Designing a nanobody against a ribonuclease P protein

The target is the protein component of ribonuclease P, the enzyme that trims precursor tRNAs, from Candidatus Magasanikbacteria.

Target sequence: MLTDQYRLKKVRDFNMLMERGRWAGGALFTVKWLKLADPGIRLPKAIGAGPELKKFIEQLRFAFVVGLKVSKKAVERNRLKRQMREVVRLMIKDGRVKSGFYVMVVAKGEALGKEYGKIEKEIEGLLKRIGVAS

Starting nanobody: QVQLVESGGGLVQAGGSLRLSCAASGFTSGNYIMHWYRQAPGKEREWVAAIDSRGGDTHYADSVKGRFTISRDNAKNTVYLQMNSLKPEDTAVYYCNVLQIDYRINADEYWGQGTQVTVSA

Here is the predicted structure of the unmutated complex.
Amino acid sequence: MLTDQYRLKKVRDFNMLMERGRWAGGALFTVKWLKLADPGIRLPKAIGAGPELKKFIEQLRFAFVVGLKVSKKAVERNRLKRQMREVVRLMIKDGRVKSGFYVMVVAKGEALGKEYGKIEKEIEGLLKRIGVAS
Amino acid sequence: QVQLVESGGGLVQAGGSLRLSCAASGFTSGNYIMHWYRQAPGKEREWVAAIDSRGGDTHYADSVKGRFTISRDNAKNTVYLQMNSLKPEDTAVYYCNVLQIDYRINADEYWGQGTQVTVSA
Repeated sequence: MLTDQYRLKKVRDFNMLMERGRWAGGALFTVKWLKLADPGIRLPKAIGAGPELKKFIEQLRFAFVVGLKVSKKAVERNRLKRQMREVVRLMIKDGRVKSGFYVMVVAKGEALGKEYGKIEKEIEGLLKRIGVAS
Repeated sequence: QVQLVESGGGLVQAGGSLRLSCAASGFTSGNYIMHWYRQAPGKEREWVAAIDSRGGDTHYADSVKGRFTISRDNAKNTVYLQMNSLKPEDTAVYYCNVLQIDYRINADEYWGQGTQVTVSA
């Protein structure tokens, strides 16, 4: 299970990602991602300089999205979400993911019913391509 | 409702070029990414290329890299696929696809009707 420190949950943080994030697309998944040290980011007013800024830009947080058009069955969507989270959890555990990012991983319709190994390869490949993982 | 209209398919000889267009409308947010997919008879649908809503970031399948170019005209809300050095293996129905994220973080995927590309030897 991916721990809460690595989960993107706050509305403010989603809004930052939606406003300033970049896309990268692939066959089964698409990612929207934001490097938190990017000088183009409009920081929350409460974040000044020094320790608060350093703490902010060193975060690593993920969200996983499976839309209704992928499957109308909640059990299928939730199973796919669990597989997506497990890939990222293991990559973090293995020290393969860099800090300083918000990342949203979005499933496409083609991802439904794919075996775990294919989901793993596609997500790993996308995260490596955008420089979030090594 | 996102609506996608493809055009530009046709018959071309191997080594030739075609440019596909996808006119898009009905976006409810600026948070979307556009793709081209293709499907040959009897085969699974294959991803070809992607471009973000701002037109800056592009991505390609290995099978088309160096031969195909995806681009976007932001003023016309139109995405293009320039296909050069075409091979008979490129014969397929080409589909435009959009993935959009709404304000409630719902992902919606939309498909065009497709346009046929046929590459003869």

The site spans the target strands carrying R22, W23, T30, M104 and V106, a helix bearing F14 and M18, and loops that include K108. Residues are numbered sequentially along each chain, not by an antibody scheme. All structures, and the effect of every swap, are computed rather than measured. Each variant is made from the best nanobody so far, the incumbent, and compared with it.

Problem: What does I101F in CDR3 do?

Solution: Predicted binding is greatly reduced. The isoleucine rests against the target's M18, W23 and V106, and with phenylalanine no reliable complex emerges. A rigid ring may fit this hydrophobic patch poorly.

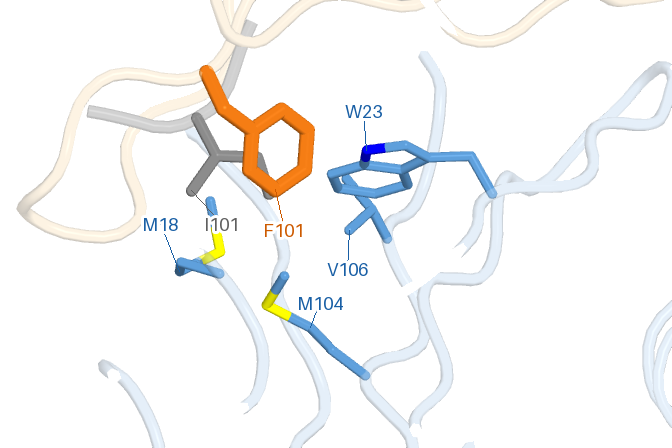
I101F beside target M18, W23, M104 and V106, with the old side chain gray, the new one orange and target residues blue. These views use one predicted model apiece and draw its polar contacts as dashes; the text counts only contacts that most of the models share.

Problem: How does the CDR3 pair I101D/A107P fare?

Solution: It brings a large predicted loss, with no dependable binding arrangement. Aspartate puts a charge where I101 met hydrophobic side chains, while proline may constrain the loop where A107 grazed target V65, G67, L68 and V106. Either swap could be responsible.

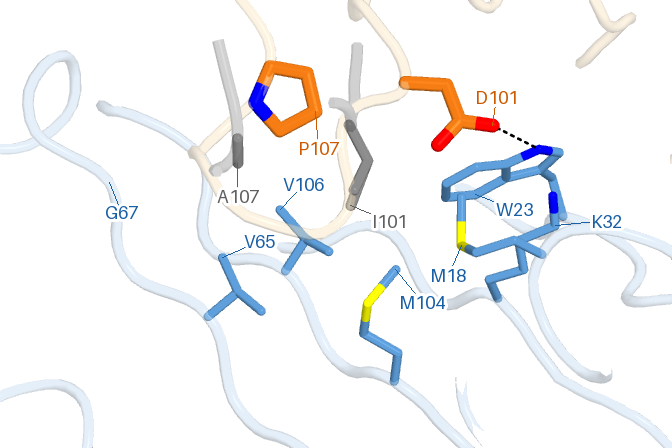
I101D/A107P near target M18, W23, V65 and V106.

Problem: What follows from D57W in CDR2?

Solution: Predicted binding is unchanged, and the swap is not kept. A salt bridge to target R22 gives way to packing against target R22 and W33, and the binder's H59 gains contact with target R129. These gains may offset the lost charge pair.

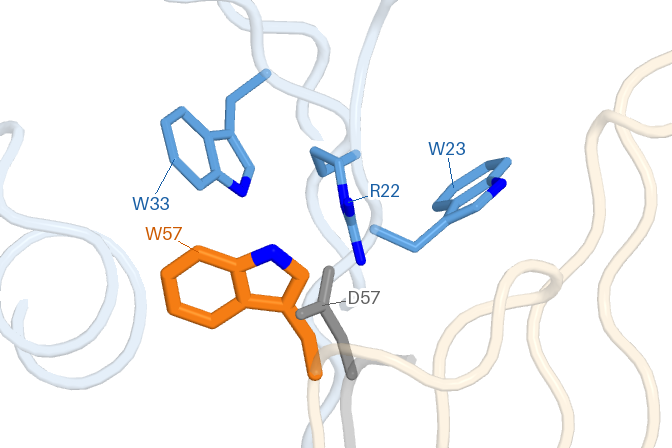
D57W with target R22, W23 and W33.

Problem: What about N31S/Y110F, in CDR1 and CDR3?

Solution: The pair is predicted to be very harmful, leaving the nanobody's placement uncertain. N31 lies against target M18 and hydrogen-bonds to target K32, whereas Y110 only brushes target K69. That makes position 31 the likelier cause, though neither swap is tested alone.

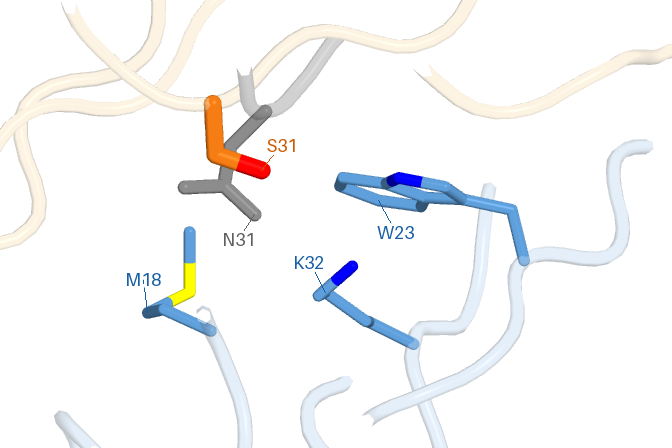
N31S with target M18, W23 and K32.

Problem: How does I101S compare with the incumbent?

Solution: It is predicted to bind far more weakly, and no clear complex forms. Small, polar serine probably cannot cover target M18, W23 and V106 as isoleucine does.

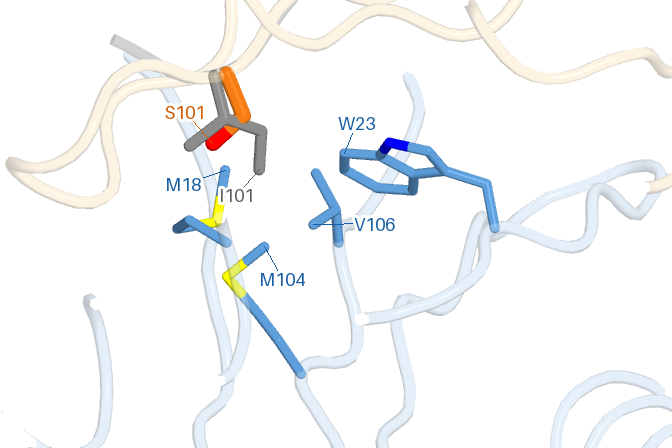
I101S with target M18, W23, M104 and V106.

Problem: What is the effect of N31F/I105L?

Solution: Predicted binding is sharply reduced, with no trustworthy arrangement. Phenylalanine cannot make the side-chain hydrogen bonds of N31, and leucine reshapes a CDR3 residue that sits against target F14, M18 and M104. The two effects cannot be separated.

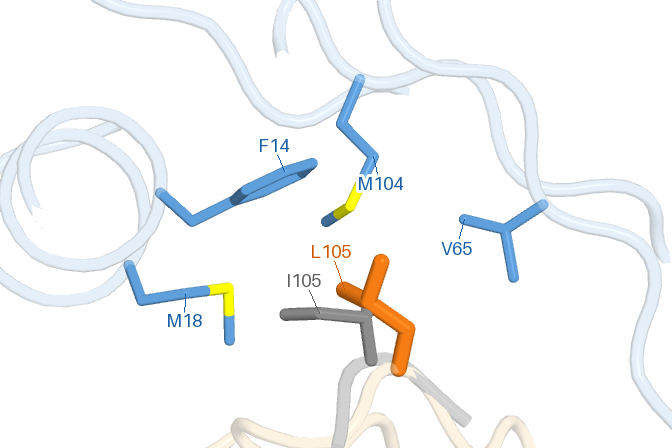
I105L with target F14, M18, V65 and M104.

Problem: What does N31M do?

Solution: It gives a large predicted loss and an unresolved complex. Methionine could in principle pack against target M18, but it is a poor hydrogen-bond partner for target K32. This suggests that asparagine's compact, polar amide matters.

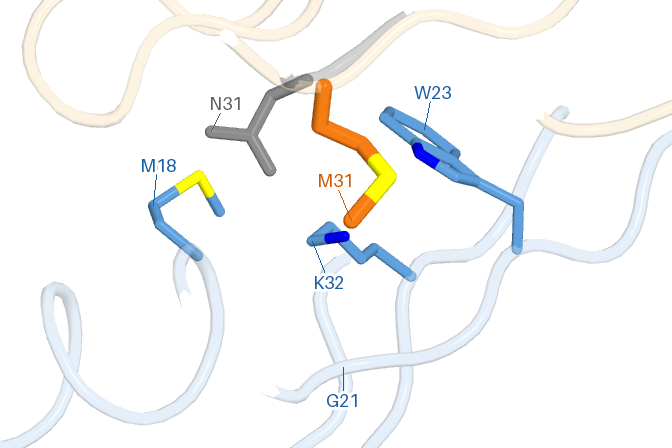
N31M laid onto the earlier design's pose, near target M18, W23 and K32.

Problem: How does D57Y fare?

Solution: It is predicted to be strongly harmful, with no convincing placement. Tyrosine gives up the salt bridge to target R22, but tryptophan did so without penalty, so the contacts do not explain the difference.

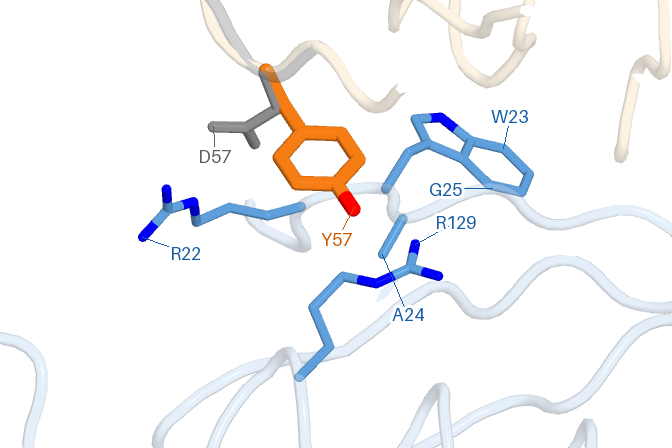
D57Y laid onto the earlier design's pose, near target R22, W23 and R129.

Problem: What happens with I101W?

Solution: Predicted binding is greatly reduced, and the nanobody finds no settled position. Like phenylalanine, tryptophan is probably too bulky for the space that isoleucine fills by target M18, W23 and V106.

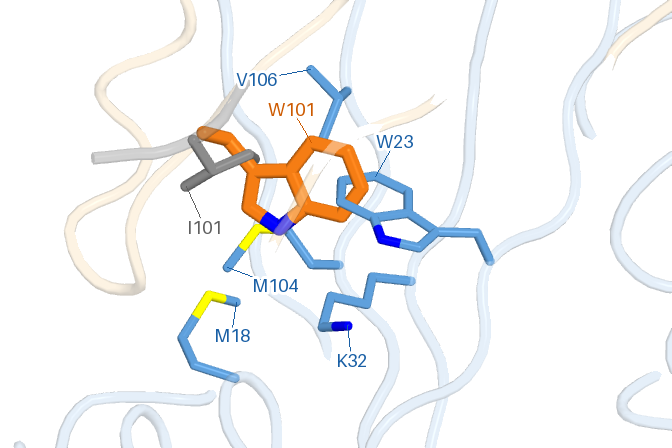
I101W laid onto the earlier design's pose, near target M18, W23 and V106.

Problem: What does H35D in CDR1 do?

Solution: Predicted binding is improved, and this variant becomes the incumbent. Histidine touched target K108 and hydrogen-bonded to it, whereas aspartate forms a salt bridge. The binder's E109 loses its own salt bridge to that lysine, so position 35 may be the better place for the countercharge.

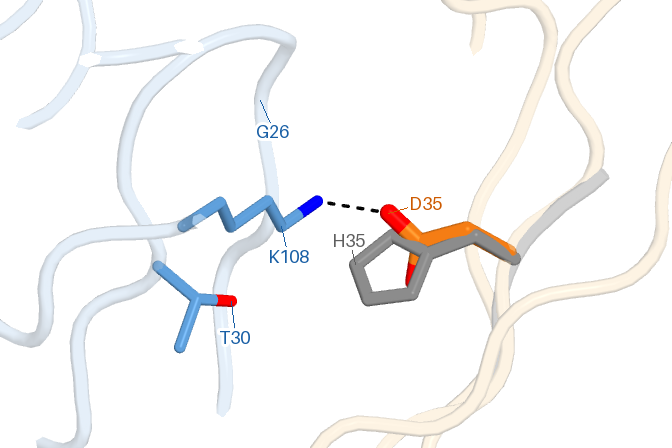
H35D with target G26, T30 and K108.

Problem: With D35 in place, what comes of G55R in CDR2?

Solution: The result is a predicted loss. Glycine had no lasting contact, while arginine hydrogen-bonds to the backbone of target R20 but brings its positive charge near target R22. Repulsion may cancel or outweigh the new bond.

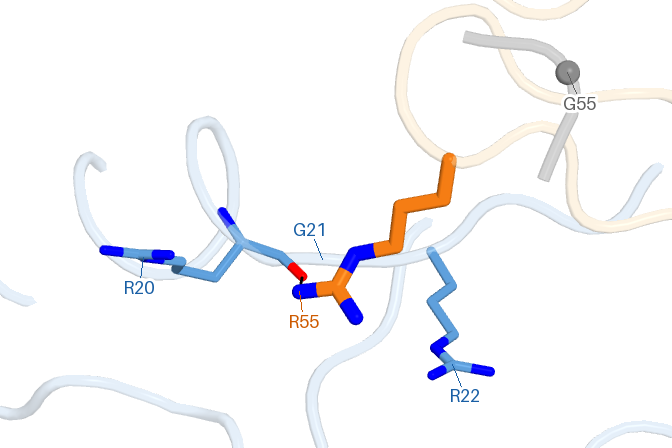
G55R near target R20, G21 and R22, with the old binder laid onto the new pose.

Problem: How does I105S in CDR3 fare?

Solution: The variant is predicted to bind more weakly. In this incumbent the isoleucine leans on target F14, and serine touches target V65 instead. The binder's R54 gains a hydrogen bond to the backbone of target E19, and its I101 gains contact with target V106, but these apparently do not replace the hydrophobic contact with F14.

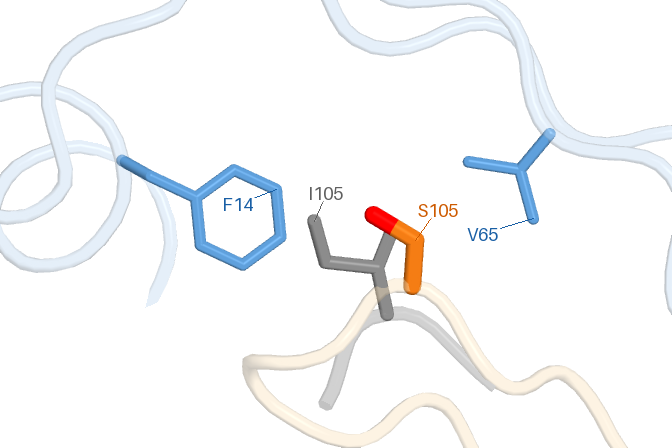
I105S with target F14 and V65.

Problem: What follows from D35W?

Solution: It is predicted to be very harmful, and no reliable complex remains. Tryptophan removes the charge paired with target K108 and probably crowds a spot that accommodates histidine or aspartate.

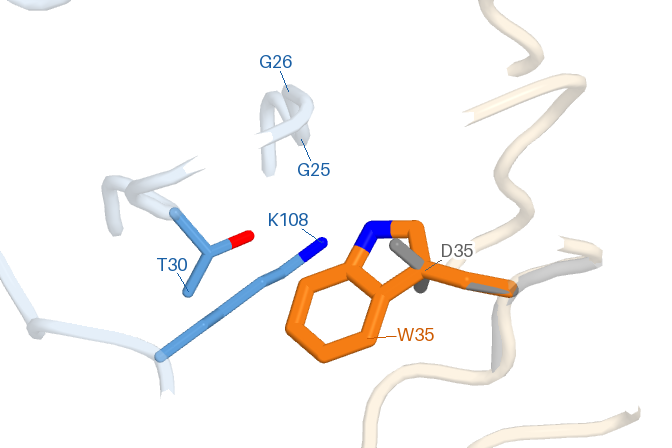
D35W laid onto the earlier design's pose, near target G25, G26, T30 and K108.

Problem: What is the effect of I101L?

Solution: It yields a predicted gain and joins H35D in the incumbent. Isoleucine here touched target M18, W23 and M104, and leucine keeps only M18 and W23. The contacts alone do not explain the gain, though leucine's different branching may sit more comfortably while preserving size and hydrophobicity.

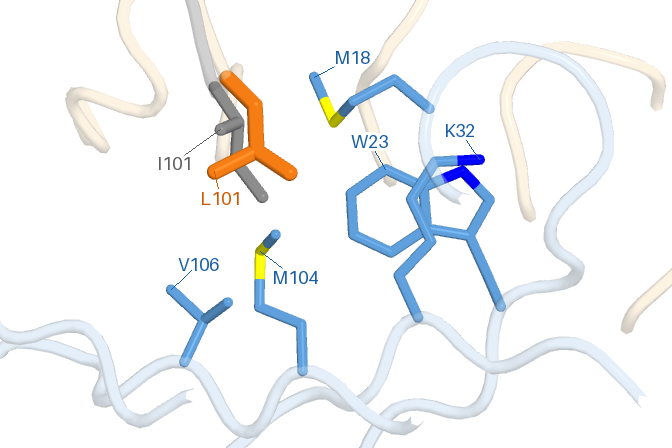
I101L near target M18, W23, M104 and V106.

Problem: What does G55R do now that L101 is present?

Solution: Predicted binding is unchanged, so the incumbent stands. Unlike glycine, arginine bonds to the backbone of target R20 and lies against target R22, though close to both positive charges. The binder's I33 also gains contact with target A24, and its D52 a hydrogen bond to the backbone of target W23. Added contact and repulsion may roughly balance.

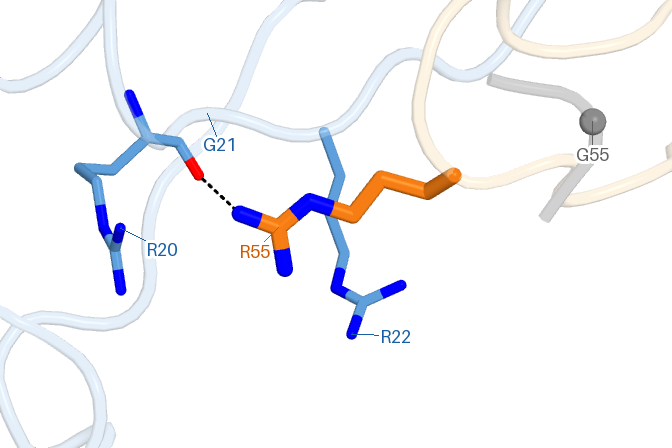
G55R beside target R20, G21 and R22, with the old binder laid onto the new pose.

Problem: What about G30R/G55K, in CDR1 and CDR2?

Solution: The variant is predicted to bind more tightly, and both swaps are carried forward. Neither glycine engaged the target consistently. Now R30 just grazes target E19, K55 rests against target R22, and the binder's D52 gains a hydrogen bond to the backbone of target W23. Lysine's hydrocarbon stem may supply useful packing, but neither swap can be credited alone.

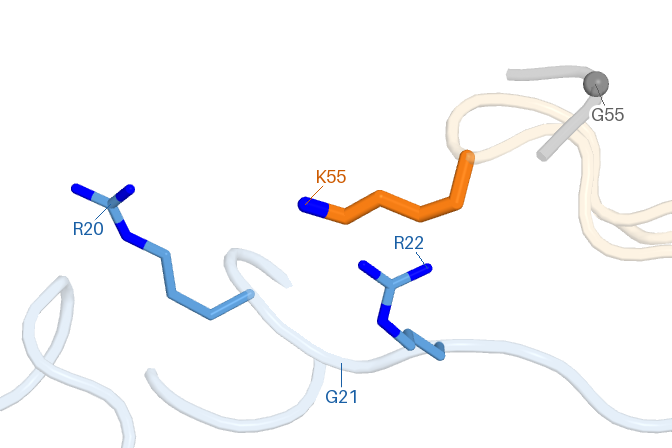
G55K near target R20, G21 and R22, with the old binder laid onto the new pose.

Problem: How does D57Y fare in this incumbent?

Solution: It again causes a large predicted loss. Tyrosine lies against target R22 in place of the salt bridge, and the binder's L101 gains contact with target M104. Losing the acid may be costly with K55 near that arginine, but this cannot explain why tyrosine and tryptophan differed earlier.

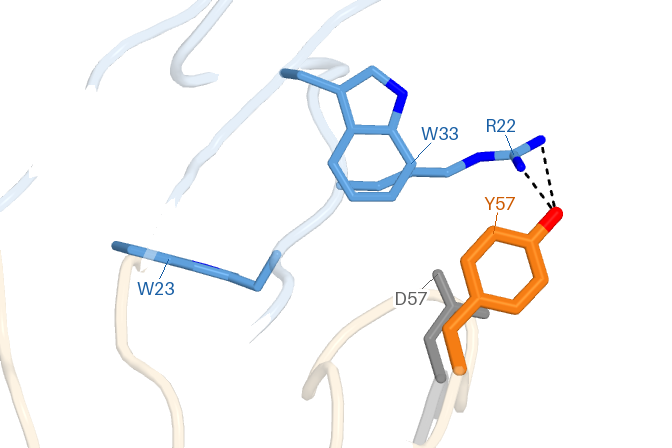
D57Y with target R22, W23 and W33.

Problem: What does L99F in CDR3 do?

Solution: Predicted binding is greatly reduced. Leucine nestles against target W23, T30 and V106, and phenylalanine trades W23 for target K108. The binder's I33, A50 and I105 lose contact with target T30, G25 and M18, respectively. Its Y103 and I105 newly reach target M18 and V65, and its D108 forms a salt bridge with target K69. The larger ring seems to shift the interface into a poorer fit.

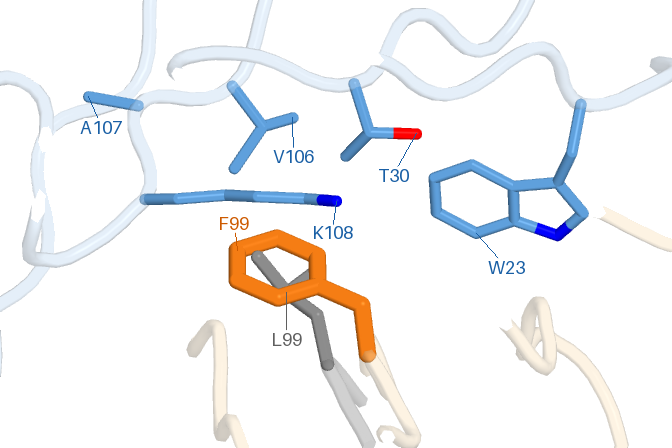
L99F near target W23, T30, V106 and K108.

The best design overall carries G30R/H35D/G55K/I101L and is predicted to bind far more tightly than the start, with a confidently modelled interface.

Final nanobody: QVQLVESGGGLVQAGGSLRLSCAASGFTSRNYIMDWYRQAPGKEREWVAAIDSRKGDTHYADSVKGRFTISRDNAKNTVYLQMNSLKPEDTAVYYCNVLQLDYRINADEYWGQGTQVTVSA

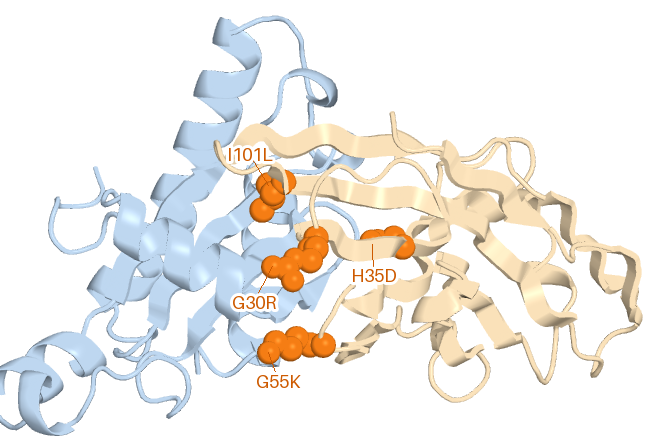
The final complex, with the target pale blue, the binder pale orange and the side chains changed from the start as orange spheres.

The predictions favor medium-sized aliphatic side chains in CDR3 over the target's hydrophobic surface: L99 on target W23, T30 and V106, L101 on target M18 and W23, and I105 on target F14, M18 and M104. Around them, they favor aspartate at binder position 35 for target K108, asparagine at 31 for target K32, and keeping aspartate at 57 for target R22, although tryptophan is tolerated there in the starting design. The binder's R30 and K55 are supported only as a pair. Its Y32, I33, Y37, W47 and D52 line the target stretch from W23 to A27, but are untested.

On the binder, the predictions argue against aromatic rings at 99 or 101, serine at 101 or 105, tryptophan at 35, methionine at 31 and tyrosine at 57, and they show no benefit from arginine at 55.